Fitting a minibinder to a Chondromyces STAS/SEC14 domain

An arginine projected from a helix of the target, a STAS/SEC14 domain-containing protein from Chondromyces, offering a positive charge beside an oily patch of valine and leucine. A helical minibinder of 90 residues was modelled against this site. All structures and binding outcomes here came from prediction, and none was measured.

Target: MFLIKVDRIRALVLCTLWGRIELDEMRRFDTEFGDALTCLQGRNIRINADFRGLKPVAPQIAEILRRRQEHALDCGATKIAEVADSEVLSLQLTRIARESGADRITRRFPTDLAARVWLLDDQA

Starting binder: MKLTLEELRELQDEFFDFLDSVYKSYKENGKIADDAREVYKRYMKIIKDAAEANGRMDIYDKARYLGDMVFEEVLDPDDFDELARLVDAQ

Predicted complex (target, then binder):
Amino acid sequence: MFLIKVDRIRALVLCTLWGRIELDEMRRFDTEFGDALTCLQGRNIRINADFRGLKPVAPQIAEILRRRQEHALDCGATKIAEVADSEVLSLQLTRIARESGADRITRRFPTDLAARVWLLDDQA
Amino acid sequence: MKLTLEELRELQDEFFDFLDSVYKSYKENGKIADDAREVYKRYMKIIKDAAEANGRMDIYDKARYLGDMVFEEVLDPDDFDELARLVDAQ
């Protein structure tokens, strides 16, 4: 399952993914997330990705995430906050971020509050 | 003994929890439990056989992918290569 919200005033993209996400649903996420990034292109984009309750993903889904992280960098993203509650998923996300180059702007948090505080802090 | 598809998915979830525990032990203690490789090999065999029986080898392929990811991270390259070979031989 997924949800995407866009705060155009703050150039914030808020996405939540949970459960056992399959490729068909992830392709819909891919389209909606890509549209959100394109909509905000050139702005100081900040992304909150809440992955609590998401099961570890297949390689094809990991590749969608990798490509959209590259896309986010190209659009001007400066901070990516990830919320995760699984060690395996956290390792998977770490590898994805290294492969996309987004690791330099990504931090992972155990709670939504910690992520929000960091994401909205205007200091680098 | 035949696992249903639902039981195979529950087994896969147990396996993900096992992988979580392996990686957590590595992060906290700098090492994995002494029996972790043997337990991993047993999971791979059981999941593979159940996936074949249900015509769902994609479930095994995903589990193996995640297992490789974790054990590649927590083992030196020679030990990881040996573990991968042992899993393949089952």
């Amino acid at each position: 399952m997924f949800l995407i919200k866009v705060d155009r005033i703050r150039a914030l993209v808020l996405c939540t993914l949970w459960g056992r996400i399959e490729l068909d649903e992830m392709r819909r996420f891919d389209t909606e997330f890509g549209d959100a990034l394109t909509c905000l292109q050139g702005r100081n984009i900040r992304i909150n990705a809440d992955f609590r309750g998401l099961k570890p993903v297949a390689p094809q889904i990991a590749e969608i995430l990798r490509r959209r992280q590259e896309h986010a960098l190209d659009c001007g993203a400066t901070k990516i906050a990830e919320v995760a509650d699984s060690e395996v998923l956290s390792l998977q996300l770490t590898r994805i971020a290294r492969e996309s180059g987004a690791d330099r702007i990504t931090r992972r948090f155990p709670t939504d509050l910690a992520a929000r505080v960091w994401l909205l802090d205007d200091q680098a | 003994m035949k696992l249903t598809l639902e039981e195979l998915r529950e087994l896969q979830d147990e396996f993900f929890d096992f992988l979580d525990s392996v990686y957590k032990s590595y992060k906290e203690n700098g090492k994995i439990a002494d029996d972790a490789r043997e337990v991993y090999k047993r999971y791979m065999k059981i999941i593979k056989d159940a996936a074949e029986a249900n015509g769902r080898m994609d479930i095994y392929d995903k589990a193996r992918y995640l297992g490789d990811m974790v054990f590649e991270e927590v083992l030196d390259p020679d030990d990881f290569d040996e573990l991968a070979r042992l899993v393949d031989a089952q």

The binder's first helix ran past the target's Arg20, Lys55 and Glu87, while its third covered the target's Pro56 to Pro59 loop and reached Leu91 and that projecting Arg95. Each variant mutated the baseline, meaning the best binder so far.

For the Asp13Gln and Lys24Arg variant, predicted binding was weaker than the starting baseline's. Arg24 still lay against the target's Glu87, but position 13 traded a salt bridge with the target's Lys55 for a hydrogen bond. Losing the charge was a plausible cost.

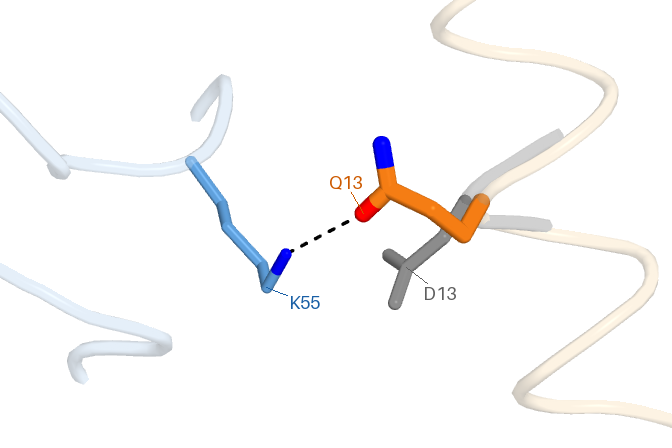
Asp13Gln beside target Lys55, with the old side chain gray, the new one orange and target residues blue. Each close-up shows one of several predicted models, with close polar atoms joined by dashes; the text goes by what most predictions agree on, which may be fewer bonds.

Asp20Glu with Lys24Ala left the predicted hold neither tighter nor looser. The longer acid kept the hydrogen bonds to the target's Ser86 and the backbone of Glu87 and Val88. Ala24 lost touch with the target, and contacts elsewhere came and went. The baseline stayed.

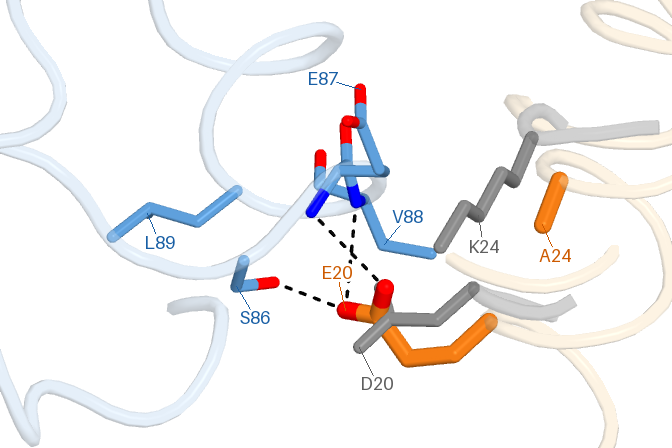
Asp20Glu and Lys24Ala near target Ser86, Glu87 and Val88.

With Tyr65Arg and Glu73Ser, predicted affinity fell sharply. Arg65 still met the target's Pro59, but short, neutral Ser73 offered the target's Arg95 only a hydrogen bond in place of a salt bridge, and no longer reached Leu91.

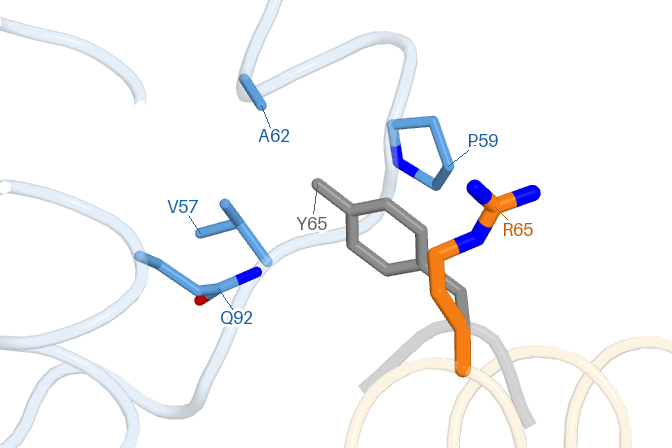
Tyr65Arg near target Val57, Pro59 and Gln92.

The binder bearing Gln12Glu and Phe16Leu was predicted to stick better, and became the baseline. Gln12 had made no steady contact, whereas Glu12 formed a salt bridge with the target's Arg20. Leu16 rested on the target's Pro56 as phenylalanine had, and the binder's Arg9 gained a bridge to the target's Glu22. Better charge pairing probably helped, though neither mutation was tested alone.

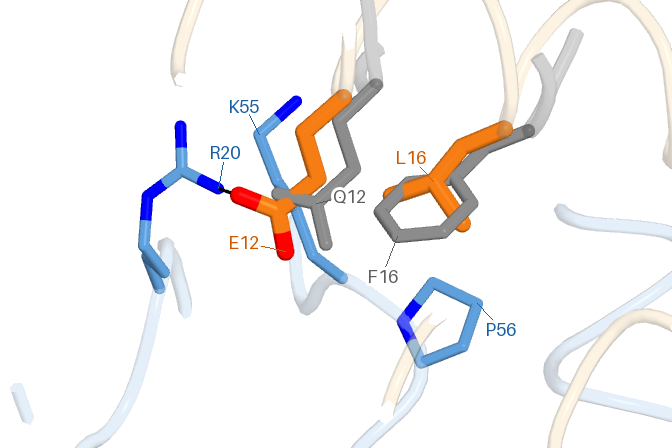
Phe16Leu and Gln12Glu with target Arg20, Lys55 and Pro56.

The Leu66Trp and Met69Phe variant had far weaker predicted binding. Leu66 had sat on the target's Pro56, and flexible Met69 had fitted among the target's Val88, Leu91, Gln92 and Arg95. The rigid rings may have been too bulky, but no reliable bound arrangement emerged to inspect.

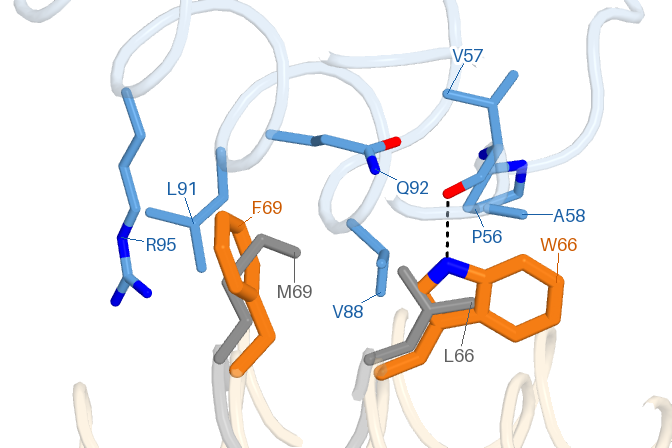
Met69Phe and Leu66Trp near target Pro56, Val88, Leu91 and Arg95.

Tyr23His with Glu73Gln loosened the modelled hold. Tyr23 had leaned on the target's Glu87 and Leu91, while histidine only hydrogen-bonded to Glu87. Gln73 kept its contact with the target's Leu91 but, being uncharged, lost the bridge to Arg95.

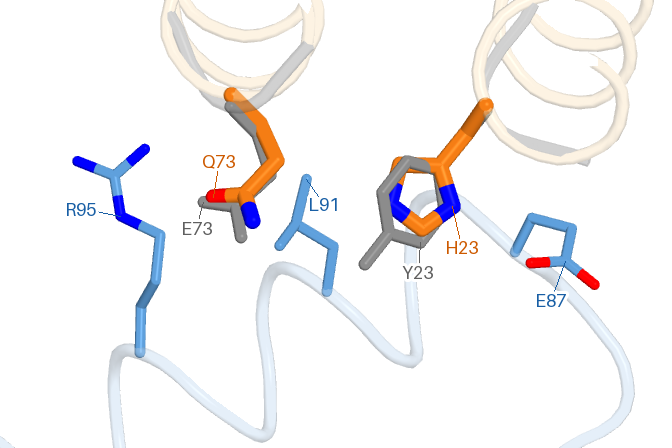
Tyr23His and Glu73Gln with target Glu87, Leu91 and Arg95.

Under Arg9Ser, Asp20Tyr and Glu73Val, computed affinity dropped steeply. The complex could not be modelled with confidence. The mutations removed the side chains that had bridged to the target's Glu22 and Arg95, and the small acid that had hydrogen-bonded around its Ser86.

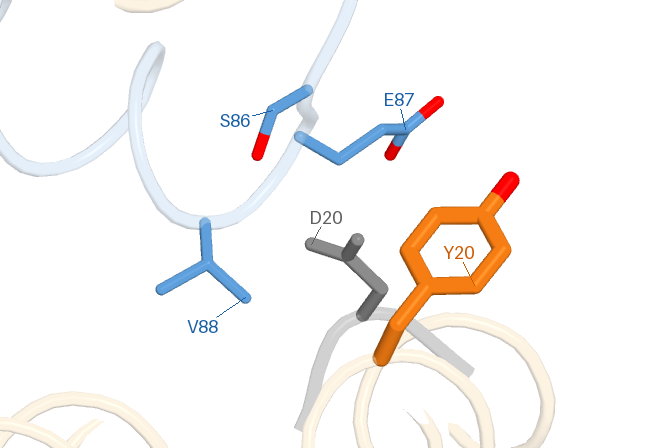
Asp20Tyr beside target Ser86, Glu87 and Val88.

The binder carrying Tyr23Leu and Met57Glu was expected to stick better, and both mutations were carried forward. Leu23 kept tyrosine's contacts with the target's Glu87 and Leu91 and added Val88, suggesting that a branched, oily side chain suited the patch. Position 57 made no steady contact either way, though an indirect contribution remained possible.

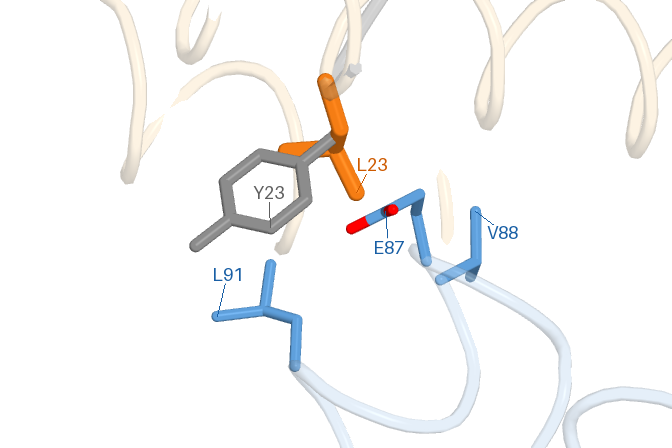
Tyr23Leu with target Glu87, Val88 and Leu91.

For Glu12Val with Glu73Met, predicted binding was much weaker than the new baseline's. Met73 still touched the target's Leu91, but neither hydrophobic replacement could pair with an arginine, and the bridges to the target's Arg20 and Arg95 disappeared.

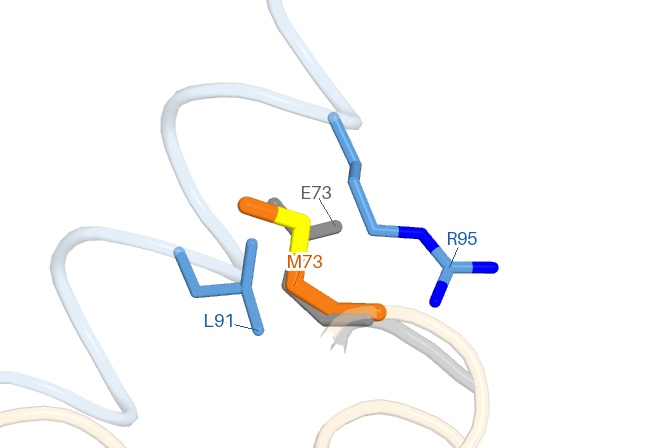
Glu73Met beside target Leu91 and Arg95.

Lys62Tyr, Tyr65Trp and Glu72Asp made little difference to the predicted hold, and were not kept. Tyr62 preserved lysine's hydrogen bond to the backbone of the target's Pro56, Trp65 covered the target's Ala58 and Pro59 while losing a hydrogen bond to Gln92, and Asp72 still bridged to the target's Arg95.

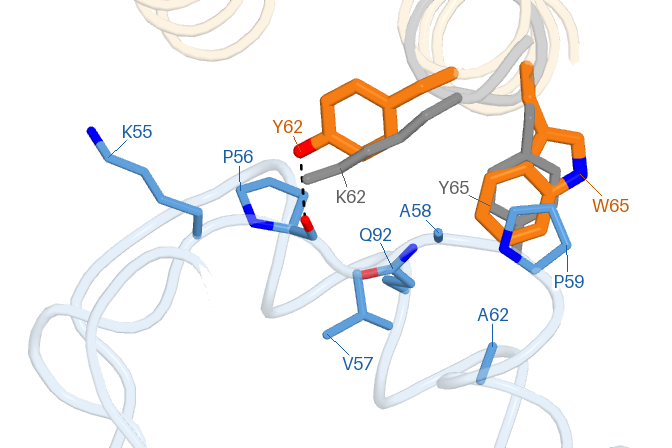
Lys62Tyr and Tyr65Trp along target Pro56, Val57, Ala58 and Pro59.

With Leu23Ile, Leu66Arg and Glu73Arg, modelled affinity was greatly diminished. No trustworthy docked structure resulted. Putting a charge where leucine had met the target's Pro56, and an arginine where glutamate had paired with its Arg95, seemed likely liabilities.

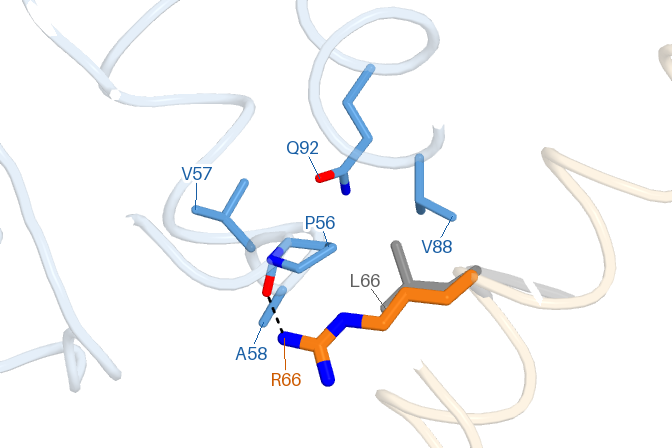
Leu66Arg near target Pro56, Val88 and Gln92.

The binder bearing Lys62Leu and Tyr65Ile was predicted to stick about as well as the baseline, which stayed. Leu62 only grazed the target's loop, giving up the backbone hydrogen bond, while Ile65 kept contact with the target's Pro59. Both positions appeared forgiving.

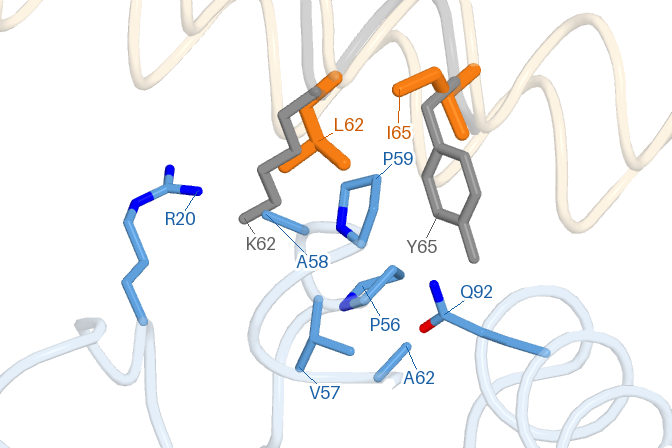
Lys62Leu and Tyr65Ile near target Pro56, Ala58 and Pro59.

The Lys27Phe and Glu72Val variant showed far weaker computed binding. Lys27 had formed a salt bridge with the target's Glu87, which phenylalanine merely brushed, and Val72 abandoned the bridge to the target's Arg95. New contacts elsewhere apparently could not compensate.

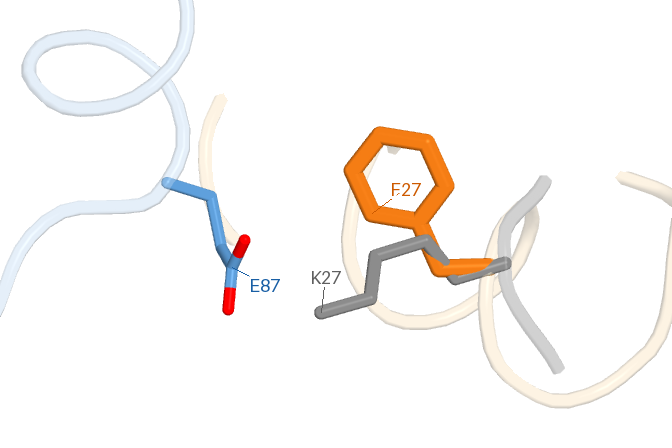
Lys27Phe beside target Glu87.

Asp13Lys, Leu19Tyr and Lys24Arg made the predicted hold much looser. Asp13 had been bridging to the target's Arg20, whereas lysine found no steady partner in that positive neighborhood. Tyr19 hardly reached the target's Val88, like leucine before it, and Arg24 only skimmed the target's Glu87.

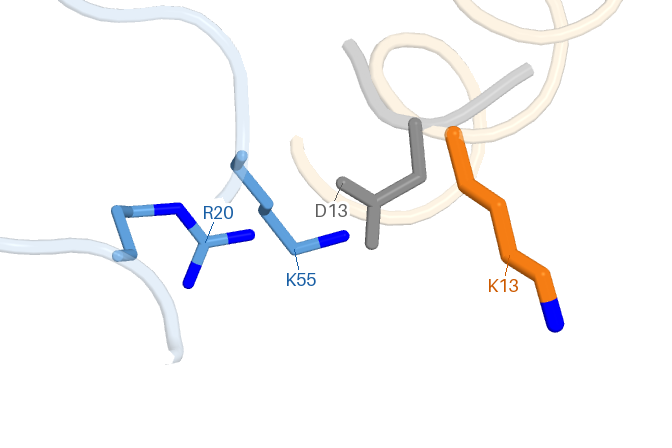
Asp13Lys near target Arg20 and Lys55.

With Lys41Leu and Leu86Glu, predicted affinity was essentially retained. Neither binder position contacted the target steadily before or after, and the baseline was unchanged.

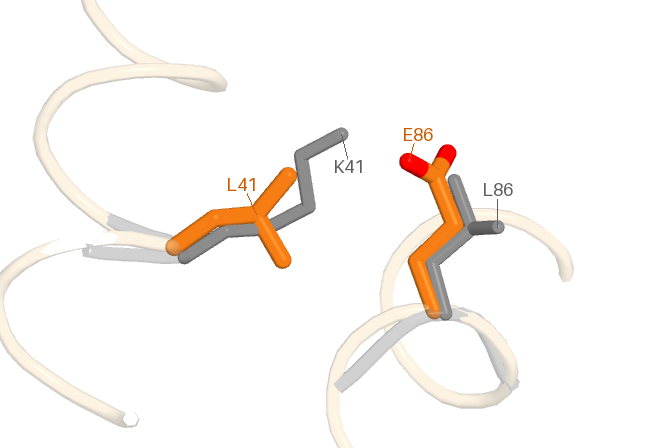
Lys41Leu and Leu86Glu, with no target residue close enough to draw.

The binder carrying Arg9Phe and Glu12Arg was expected to stick worse. Phe9 lost arginine's contacts with the target's Arg20 and Glu22. Arg12 lay against the target's Arg20, putting like charges together where a salt bridge had been.

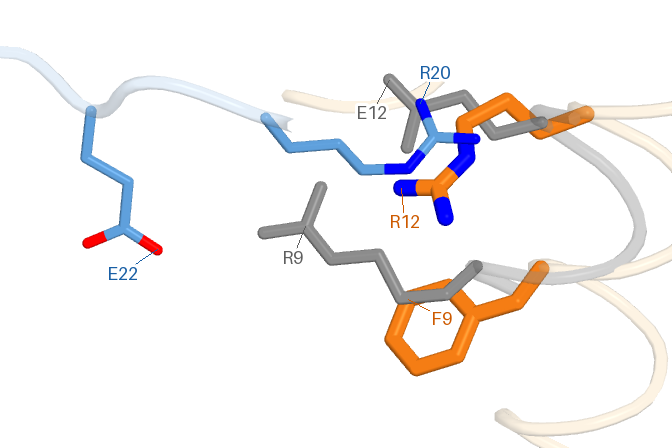
Arg9Phe and Glu12Arg with target Arg20 and Glu22.

For Glu12Met with Met69Glu, predicted binding was far weaker. Met12 lost the bridge to the target's Arg20. Glu69 gained one to the target's Arg95, but left Val88, Leu91 and Gln92, and the binder's Glu72 lost its own bridge. The new acid seemed to displace an existing partner at the expense of hydrophobic contact.

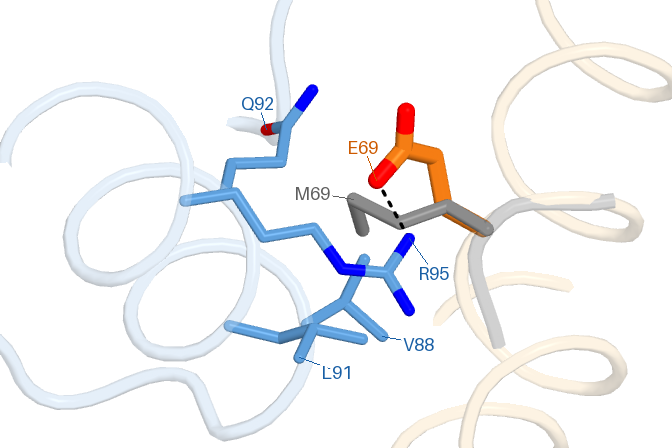
Met69Glu with target Val88, Leu91, Gln92 and Arg95.

Lys2Pro, Lys41Leu and Ile46Ala tightened the modelled hold, and all entered the baseline. None of these positions, in the binder's opening loop and second helix, made steady target contact before or after, so contacts did not explain the gain. Lys41Leu had already appeared in a neutral variant, hinting that the others mattered.

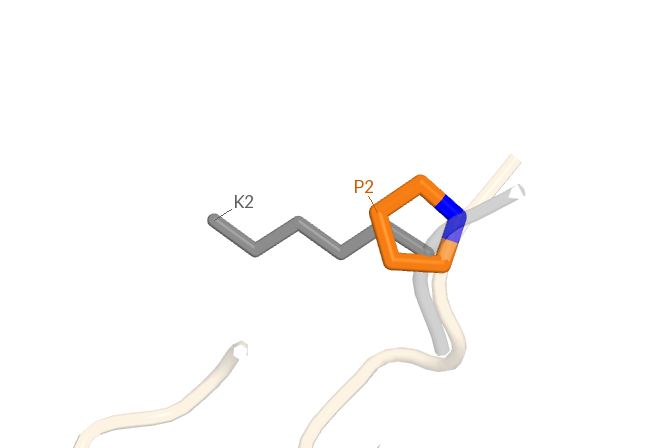
Lys2Pro, with no target residue near enough to draw.

With Arg9Lys, Leu19Phe and Glu73Asp, computed affinity declined. Phe19 made fuller contact with the target's Val88, and Asp73 kept both Leu91 and Arg95 as partners. However, Lys9 lost the bridge to the target's Glu22, and the binder's Tyr65 lost its hydrogen bond to the target's Gln92, either of which may have contributed.

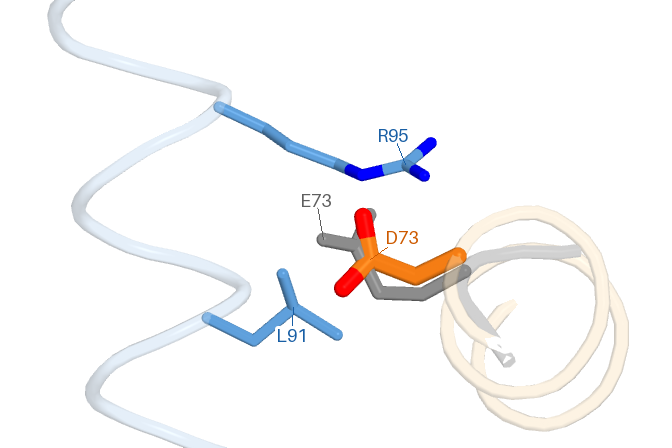
Glu73Asp beside target Leu91 and Arg95.

The best design therefore carried Lys2Pro, Gln12Glu, Phe16Leu, Tyr23Leu, Lys41Leu, Ile46Ala and Met57Glu. Its interface was modelled with confidence, and its predicted binding was far better than the starting binder's.

Final binder: MPLTLEELRELEDEFLDFLDSVLKSYKENGKIADDAREVYLRYMKAIKDAAEANGREDIYDKARYLGDMVFEEVLDPDDFDELARLVDAQ

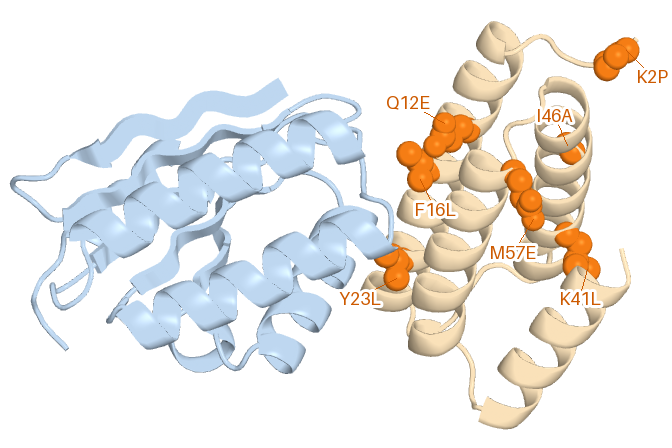
The whole final complex, with the target pale blue, the binder pale orange and side chains that differ from the start as orange spheres.

Because mutations always came in groups, the lessons for single positions remained inferences. The predictions favored a hydrophobic center, with binder Leu16 and Leu66 on the target's Pro56, and binder Leu23 and Met69 around the target's Val88 and Leu91. An acid at binder position 20, either aspartate or glutamate, suited the target's Ser86 and neighboring backbone. Binder positions 62 and 65 accepted both aromatic and aliphatic replacements.

Around that center, the predictions favored matched charges: binder acids at 12 and 13 for the target's Arg20 and Lys55, acids at 72 and 73 for its Arg95, Lys27 for its Glu87, and Arg9 for its Glu22. They argued against neutralizing or reversing those charges, and against crowding binder positions 66 and 69 with large rings or charged side chains.